Substitutions in a minibinder against a nuclear transport factor 2 family protein

The target was a nuclear transport factor 2 family protein from the FCB group.

Target sequence: MRPHRLRDPLAIALLLPAALVAQAPARRHVVVPTVAPRAADVATVDGVVKAYYDVITGPAGQPRQWSRDRSLYIPDLRFVATGVAQGRPYARVMTHQDFVDGSDSSFVHEGFFEREIHRVTQAYGNIVQVFSTYEEHRTADGPVVGRGINALQLFWDGTRWWVASAIWFDEDAAHPIPQEFLP

Starting binder sequence: MKLEDGEVEMSVDDAVAVLKRFGIDLEAMGVDPREVVPYVNDGAVTFRFEAEDEDGDEIVVVTSFDKEDVER

In silico complex, binder last:
Amino acid sequence: MRPHRLRDPLAIALLLPAALVAQAPARRHVVVPTVAPRAADVATVDGVVKAYYDVITGPAGQPRQWSRDRSLYIPDLRFVATGVAQGRPYARVMTHQDFVDGSDSSFVHEGFFEREIHRVTQAYGNIVQVFSTYEEHRTADGPVVGRGINALQLFWDGTRWWVASAIWFDEDAAHPIPQEFLP
Amino acid sequence: MKLEDGEVEMSVDDAVAVLKRFGIDLEAMGVDPREVVPYVNDGAVTFRFEAEDEDGDEIVVVTSFDKEDVER
Repeated sequence: MRPHRLRDPLAIALLLPAALVAQAPARRHVVVPTVAPRAADVATVDGVVKAYYDVITGPAGQPRQWSRDRSLYIPDLRFVATGVAQGRPYARVMTHQDFVDGSDSSFVHEGFFEREIHRVTQAYGNIVQVFSTYEEHRTADGPVVGRGINALQLFWDGTRWWVASAIWFDEDAAHPIPQEFLP
Repeated sequence: MKLEDGEVEMSVDDAVAVLKRFGIDLEAMGVDPREVVPYVNDGAVTFRFEAEDEDGDEIVVVTSFDKEDVER
């Protein structure tokens, strides 16, 4: 869900944009109305994970289904984007609203595609956790421009599945994705 | 009406009526309905438009409805 082209703020700072006059899309508060989840999105773990990727994927010009996205998560969900920059681990903690406000403009103006290529699932009682390997593309038919793993924790509340947390790491040269998490 | 996937040509009157049925009054928000273009994919109709909040600050509204509810 959270994967977008998050750059380490330090790396971005080292490459000052040629135009501080923004060619980048403006960032504004995005109002996302609350909706009931689709039954198919929350009836099964497979449904949730499919929706998790489907809601943010699309070409430039296509608005994202942020209300459907939000319906997958507990209200207090935190996304955690983590990685290593210049040898130092970092983490960026976001609410769903933070992710929406940070992603909407670039997704709709530049396009963003993300799909699952592999999954490892562990289950006990009403808990499921998933290591979901993803690939990112700028266009539907274009080359892979990024990969990583989403670590999702889900629970069944008696009527539906919920995503309780999502942590991800974008693959880098020092941390190639192990073969056991690839198709 | 019947909606196909992609950017949908919807009359101004239809767009206003759909949004108002779901609690969004474009006129009250100062939004020109001719600037609001719906998009259909994966069983939903999504509207994305720029507006101002009650304090005059610029916001974006992104809202989706079941395609079947819009077509009815």

All structures and binding outcomes described here were computed, and none was measured.

1. With A44→Q + V62→W, the binder's predicted hold on the target loosened sharply. In the starting design, binder A44 lay against target Q65, while V62, on the binder's fifth strand, packed against target V30 and W66 and made a backbone hydrogen bond with V31. The variant could not be placed reliably on the target. Both new side chains were larger, so crowding was plausible at either site. The starting design remained the current lead.

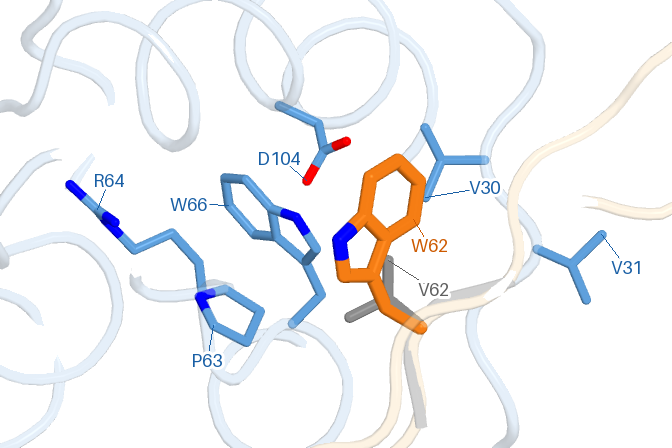
V62→W laid onto the earlier pose near target V30, V31 and W66, with the old side chain gray, the new one orange and target residues blue. These views use one predicted model apiece and draw its polar contacts as dashes; the text follows the consensus of the predictions, so the two can differ.

2. For V12→P + E71→L, the predicted outcome was a gain of affinity. These positions sat in the binder's first and second helices, and neither had a lasting contact with the target before or after. Elsewhere, binder S64 gained a backbone hydrogen bond to target S67, and binder V60 lost its packing against target V30. An indirect effect through the fold was possible, but the contacts did not explain the gain. Both substitutions were carried forward.

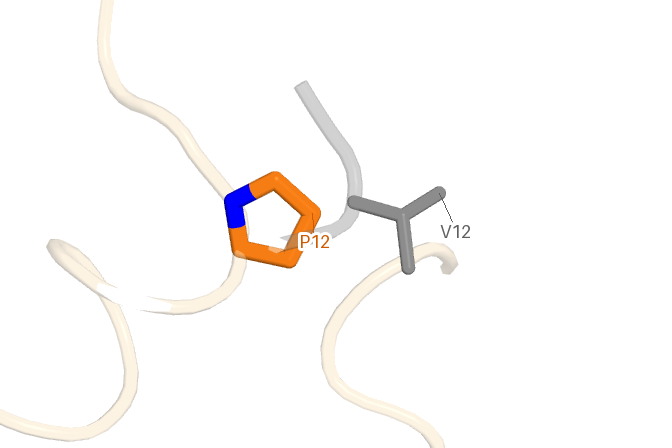
V12→P, with no target residue close enough to be drawn.

3. Grafting E58→D onto the current lead left its modelled grip about the same. Binder E58, on the fifth strand, had formed a salt bridge with target R28 in the starting design, but by now only grazed it. The shorter aspartate kept both the negative charge and that marginal contact, which probably explained the indifference. It was not kept.

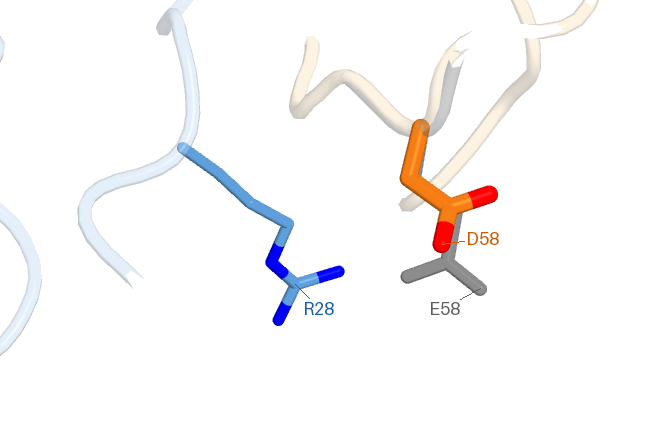
E58→D beside target R28.

4. Engineered into the current lead, A44→V tightened predicted binding. The alanine, on the binder's fourth strand, had scarcely reached target R38 and Q65, whereas valine packed against both and against R68. Its two extra methyl groups probably filled space along the aliphatic stems of these polar side chains. Binder N41 stopped packing against target Q62, but the balance was favorable and V44 joined the lead.

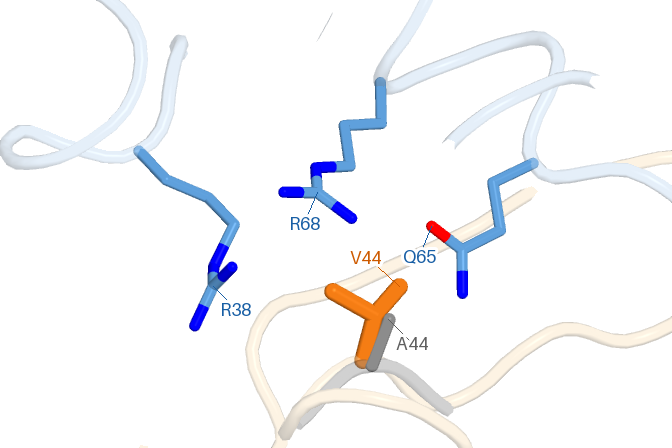
A44→V among target R38, Q65 and R68.

5. Once E50→F + E58→D was in place, the binder was predicted to bind more loosely. Binder E50, on the fourth strand, had made a salt bridge with target R28, and neither F50 nor D58 held a steady contact. Binder S64 also lost its hydrogen bond to target S67, although binder D66 gained packing against target R38. Since E58→D alone had been harmless, removing the charge at position 50 was the likelier cause. The pair was dropped.

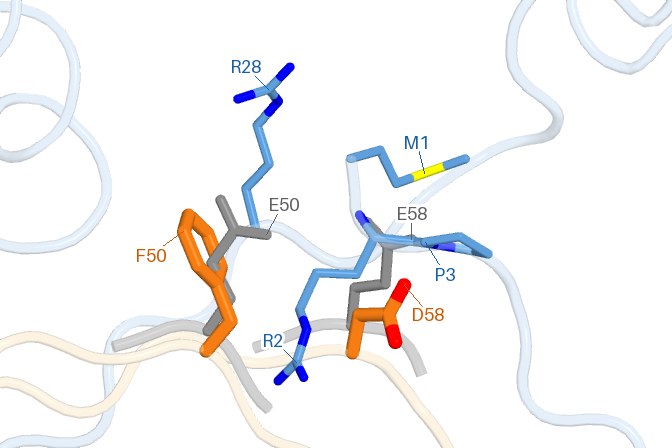
E50→F + E58→D with target M1, R2, P3 and R28.

6. In terms of predicted binding, G30→E + E58→D was neither a gain nor a loss relative to the current lead. Binder position 30 lay in a loop and did not engage the target as glycine or as glutamate. D58 brushed target H29 as well as R28, apparently too lightly to matter. The lead stayed as it was.

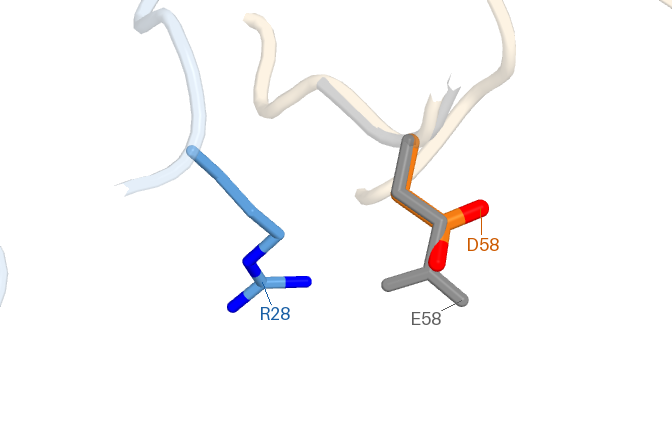
The E58→D substitution of this pair, next to target R28.

7. With E58→D alone, now on the lead containing V44, the computed hold on the target was essentially unchanged. Either acid made only glancing contact with target R28. Because this was the same background as in round 5, it strengthened the case that E50→F had driven that loss. E58 was retained.

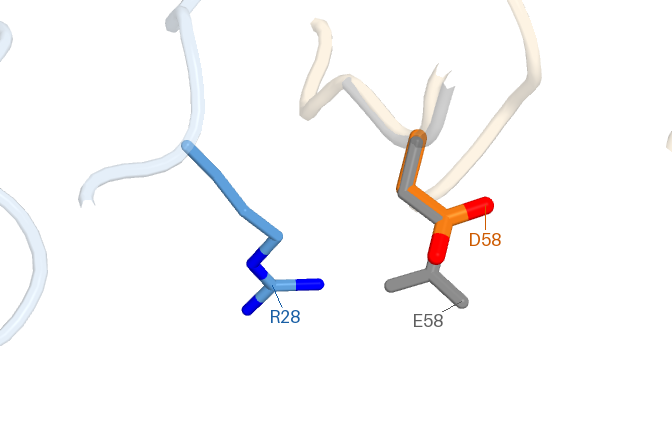
E58→D and the neighboring target residue R28.

8. For V16→A + E58→D, the prediction was no appreciable change in affinity. Binder position 16, in the first helix, had no persistent target contact with either side chain, and D58 again skimmed target R28. Binder D42 lost its backbone hydrogen bond to target R38 without evident cost, suggesting that this bond contributed little. Neither substitution was kept.

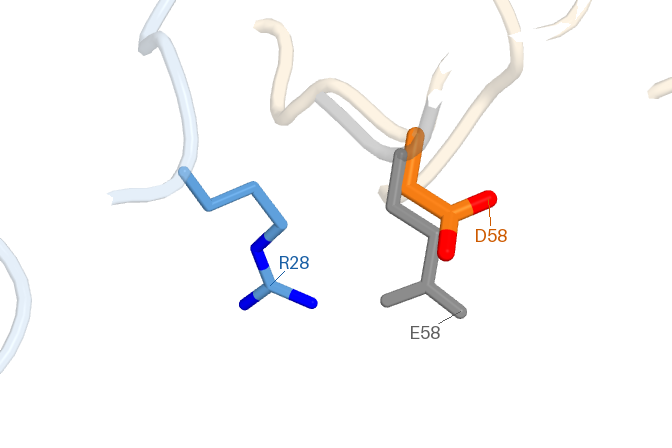
E58→D shown with target R28.

9. Grafting E58→K onto the current lead greatly loosened its predicted grip. Lysine touched target R28 as lightly as glutamate had, so the contacts alone did not account for the loss. Charge offered a reasonable inference: both acids were tolerated here, whereas lysine put a positive charge near an arginine, and repulsion does not require close packing. The lead kept E58.

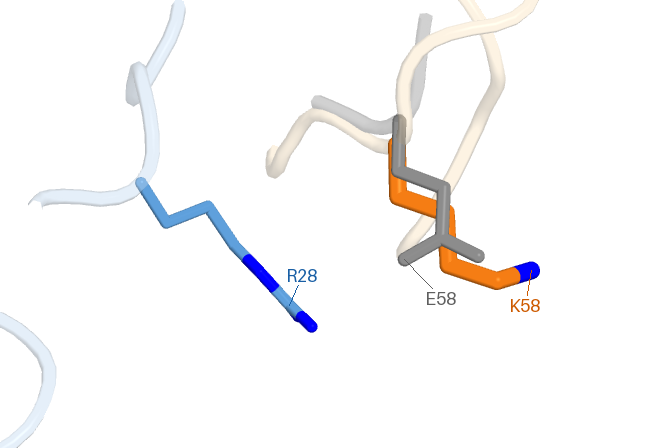
E58→K beside target R28.

10. Engineered into the current lead, A28→E preserved binding in the model. Binder position 28 sat in a loop and formed no stable contact with the target as either residue. The added carboxylate seemingly found nothing to attract or repel, and it was not carried forward.

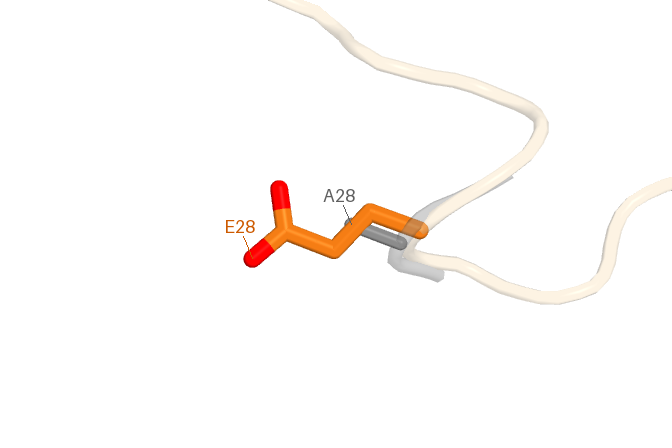
Binder A28→E, with no target residue near enough to appear.

11. Once R48→W + V62→T was introduced, the binder was expected to bind far more loosely. Binder R48, on the fourth strand, had packed against target P63 and V108 and formed a salt bridge with D104, while binder V62 had rested on target V30 and W66. No dependable bound arrangement emerged. Tryptophan added rigid bulk, and threonine brought a hydroxyl to a nonpolar contact, so either could have been responsible. Both were discarded.

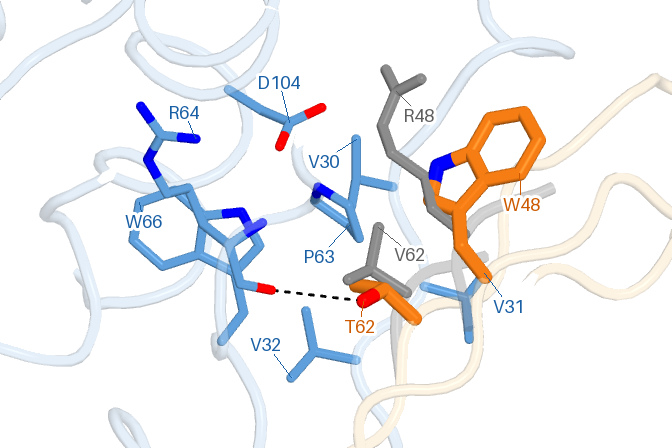
R48→W + V62→T with target V30, P63, W66 and D104.

12. In terms of modelled binding, R48→K + T63→E was a large step backward from the current lead. Lysine kept the positive charge that had paired with target D104, while glutamate replaced a compact fifth-strand threonine lying against target P33. The variant's placement was too uncertain to give contacts. A carboxylate against proline might have been costly, but the substitutions were not tested separately. The lead was unchanged.

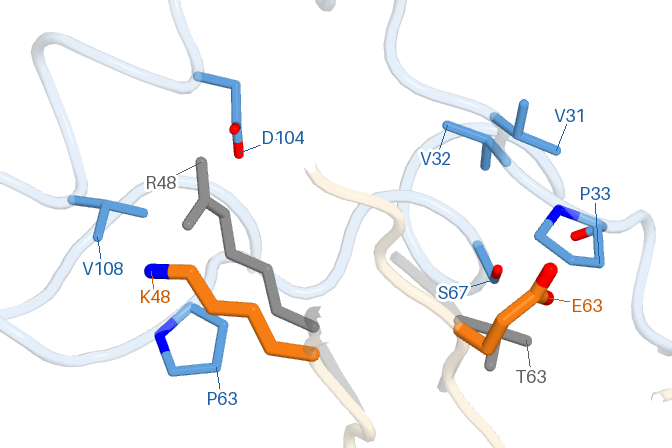
R48→K + T63→E laid onto the earlier pose, with target P33, P63, D104 and V108.

13. With F65→Y, the binder's predicted hold on the target tightened. This fifth-strand residue packed against target V35 both before and after. Tyrosine preserved the aromatic ring and added a hydroxyl, which might suit a partly exposed site, but no new hydrogen bond to the target appeared and the contacts left the gain unexplained. Y65 entered the current lead.

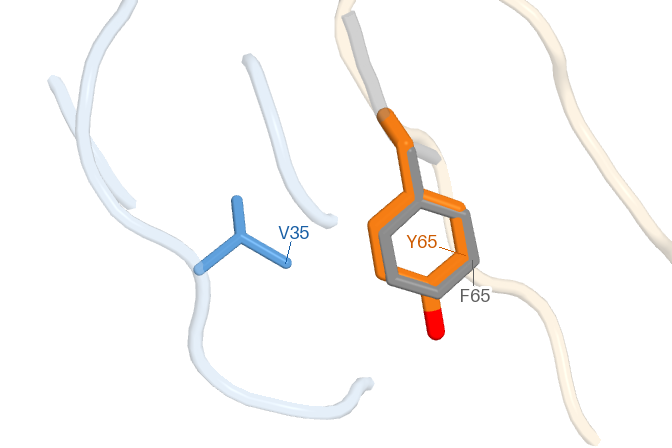
F65→Y beside target V35.

14. For V62→F, the predicted outcome was a severe loss of affinity. The valine had combined packing against target V30 and W66 with backbone pairing to V31, and with phenylalanine the binder found no convincing pose. This single substitution showed that position 62 was sensitive in its own right. A large ring probably could not fit while the backbones stayed paired, which would also fit the tryptophan variant of round 1. V62 stayed.

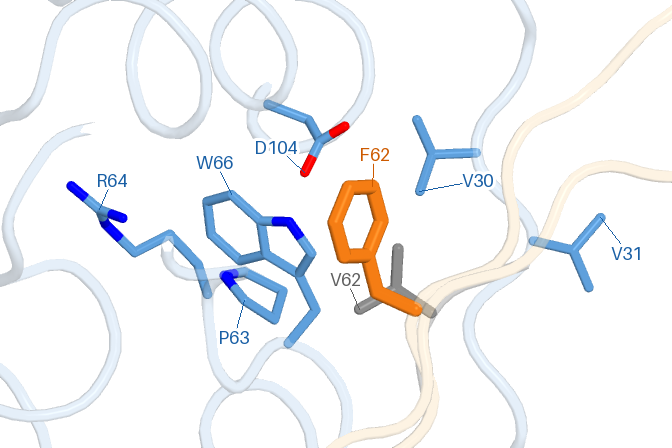
V62→F laid onto the earlier pose near target V30, V31 and W66.

15. Grafting N41→Q + R48→S onto the current lead improved its computed grip. On the binder's third strand, Q41 kept the backbone hydrogen bond to target Q65 and added hydrogen bonds to target Q62 and the backbone of T57, plausibly through its longer reach. Binder S48 still touched target P63 but gave up V108 and the salt bridge with D104. Binder D42 also lost its backbone hydrogen bond to target R38 and its salt bridge with R68. Those salt bridges were evidently dispensable in this setting, although neither substitution could be credited alone. Both were carried forward.

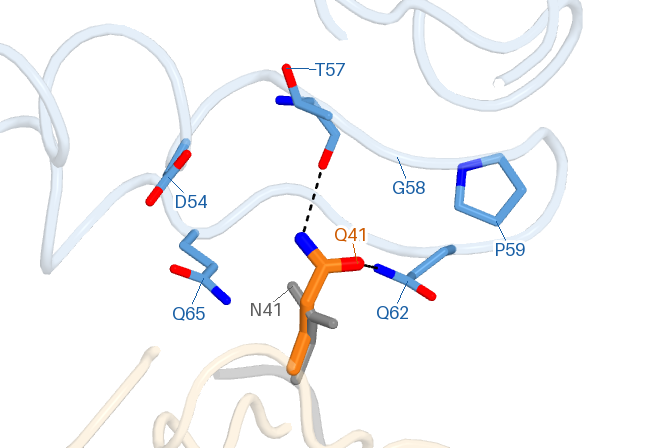
N41→Q with target T57, Q62 and Q65.

16. Engineered into the current lead, S64→N loosened predicted binding drastically. The fifth-strand serine had packed against target Q65 and made a backbone hydrogen bond to S67. Asparagine packed against target Q65, S67 and R68 and hydrogen-bonded to the backbones of W66, S67 and R68. Binder Y39 gained a hydrogen bond to the backbone of target P63, and binder V62 and T63 gained bonds to target S67, while binder T46 lost its packing on target P63. This richer network did not explain the loss, though strain or the cost of burying polar groups might have. S64 was kept.

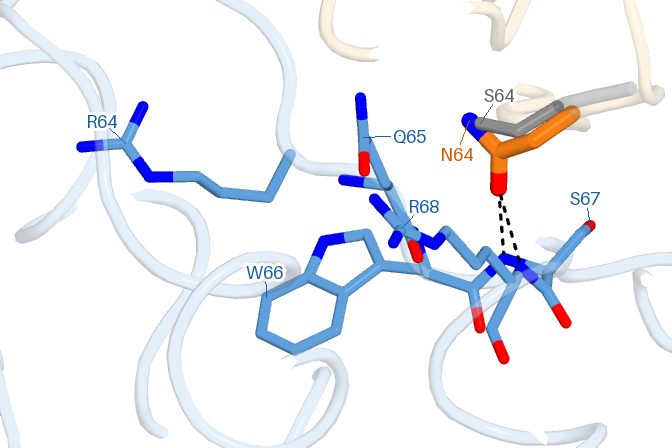
S64→N alongside target Q65, W66, S67 and R68.

17. Once T46→G + V61→T was built in, the binder bound far more loosely in the model. Binder T46 had lain against target P63 and binder V61 against target P33, and the variant had no trustworthy docked position. Glycine removed a side chain and could have destabilized the fourth strand, while threonine made a nonpolar contact on the fifth more polar. Their effects could not be separated, and neither was retained.

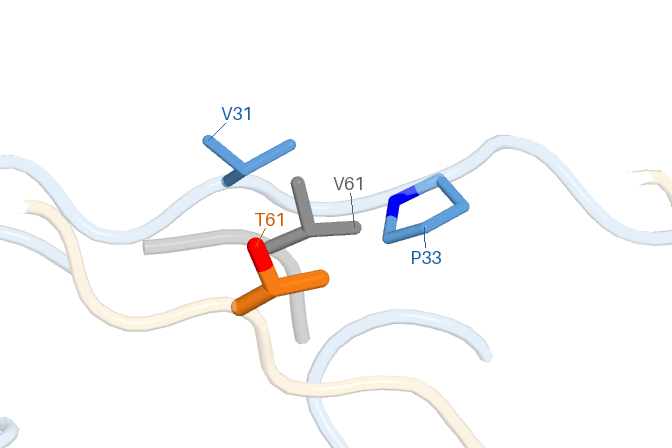
V61→T near target V31 and P33.

18. In terms of predicted binding, E50→D + V61→Q was a major step backward from the current lead. Binder D50 kept the salt bridge with target R28, and binder Q61 packed against target V31 as well as P33, but binder V60 lost its packing against R28. A polar amide may have suited that nonpolar patch poorly, or the shorter acid may have drawn R28 into a less favorable position. The pair was rejected.

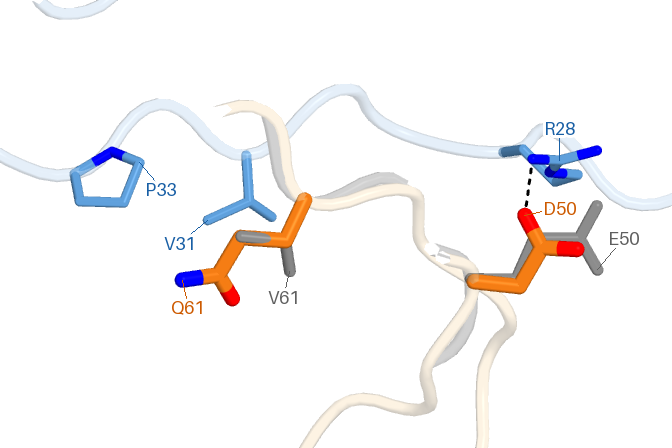
E50→D + V61→Q with target R28, V31 and P33.

The best design overall was the lead from round 15, carrying V12→P + N41→Q + A44→V + R48→S + F65→Y + E71→L. It was predicted to bind far better than the starting design, and its interface was modelled with confidence.

Final binder sequence: MKLEDGEVEMSPDDAVAVLKRFGIDLEAMGVDPREVVPYVQDGVVTFSFEAEDEDGDEIVVVTSYDKEDVLR

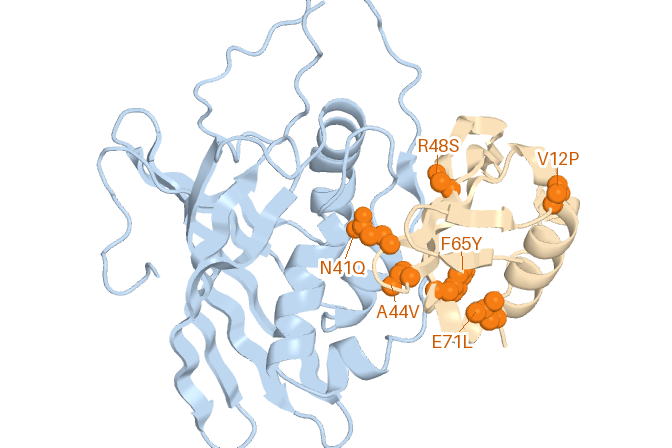
The whole final complex, with the target pale blue, the binder pale orange and the side chains that differ from the start as orange spheres.

Taken together, the predictions favored a binder whose fifth strand paired with the backbone of target H29 and V31 through binder V60 and V62, flanked by the branched side chains of I59, V61 and T63. Valine was preferred at binder position 62, against target V30 and W66, and serine at 64. Valine did better than alanine at binder position 44, among target R38, Q65 and R68, and tyrosine did better than phenylalanine at 65, against target V35. Binder Y39, T46 and S48 covered target P63, and glutamine at 41, favored together with serine at 48, supplied hydrogen bonds to the same target loop. Near target R28, the models favored an acid at binder position 50 and accepted either acid at 58. Binder P12 and L71 helped as a pair, without a direct contact to explain why.

The clearest things to avoid in the binder were an aromatic ring at 62, asparagine at 64 and lysine at 58. More polar residues at 61 to 63 and glycine at 46 were also suspect, though tested only in pairs. Along the paired strand, the predictions favored compact, closely fitting side chains, and extra contacts were no guarantee of a better design.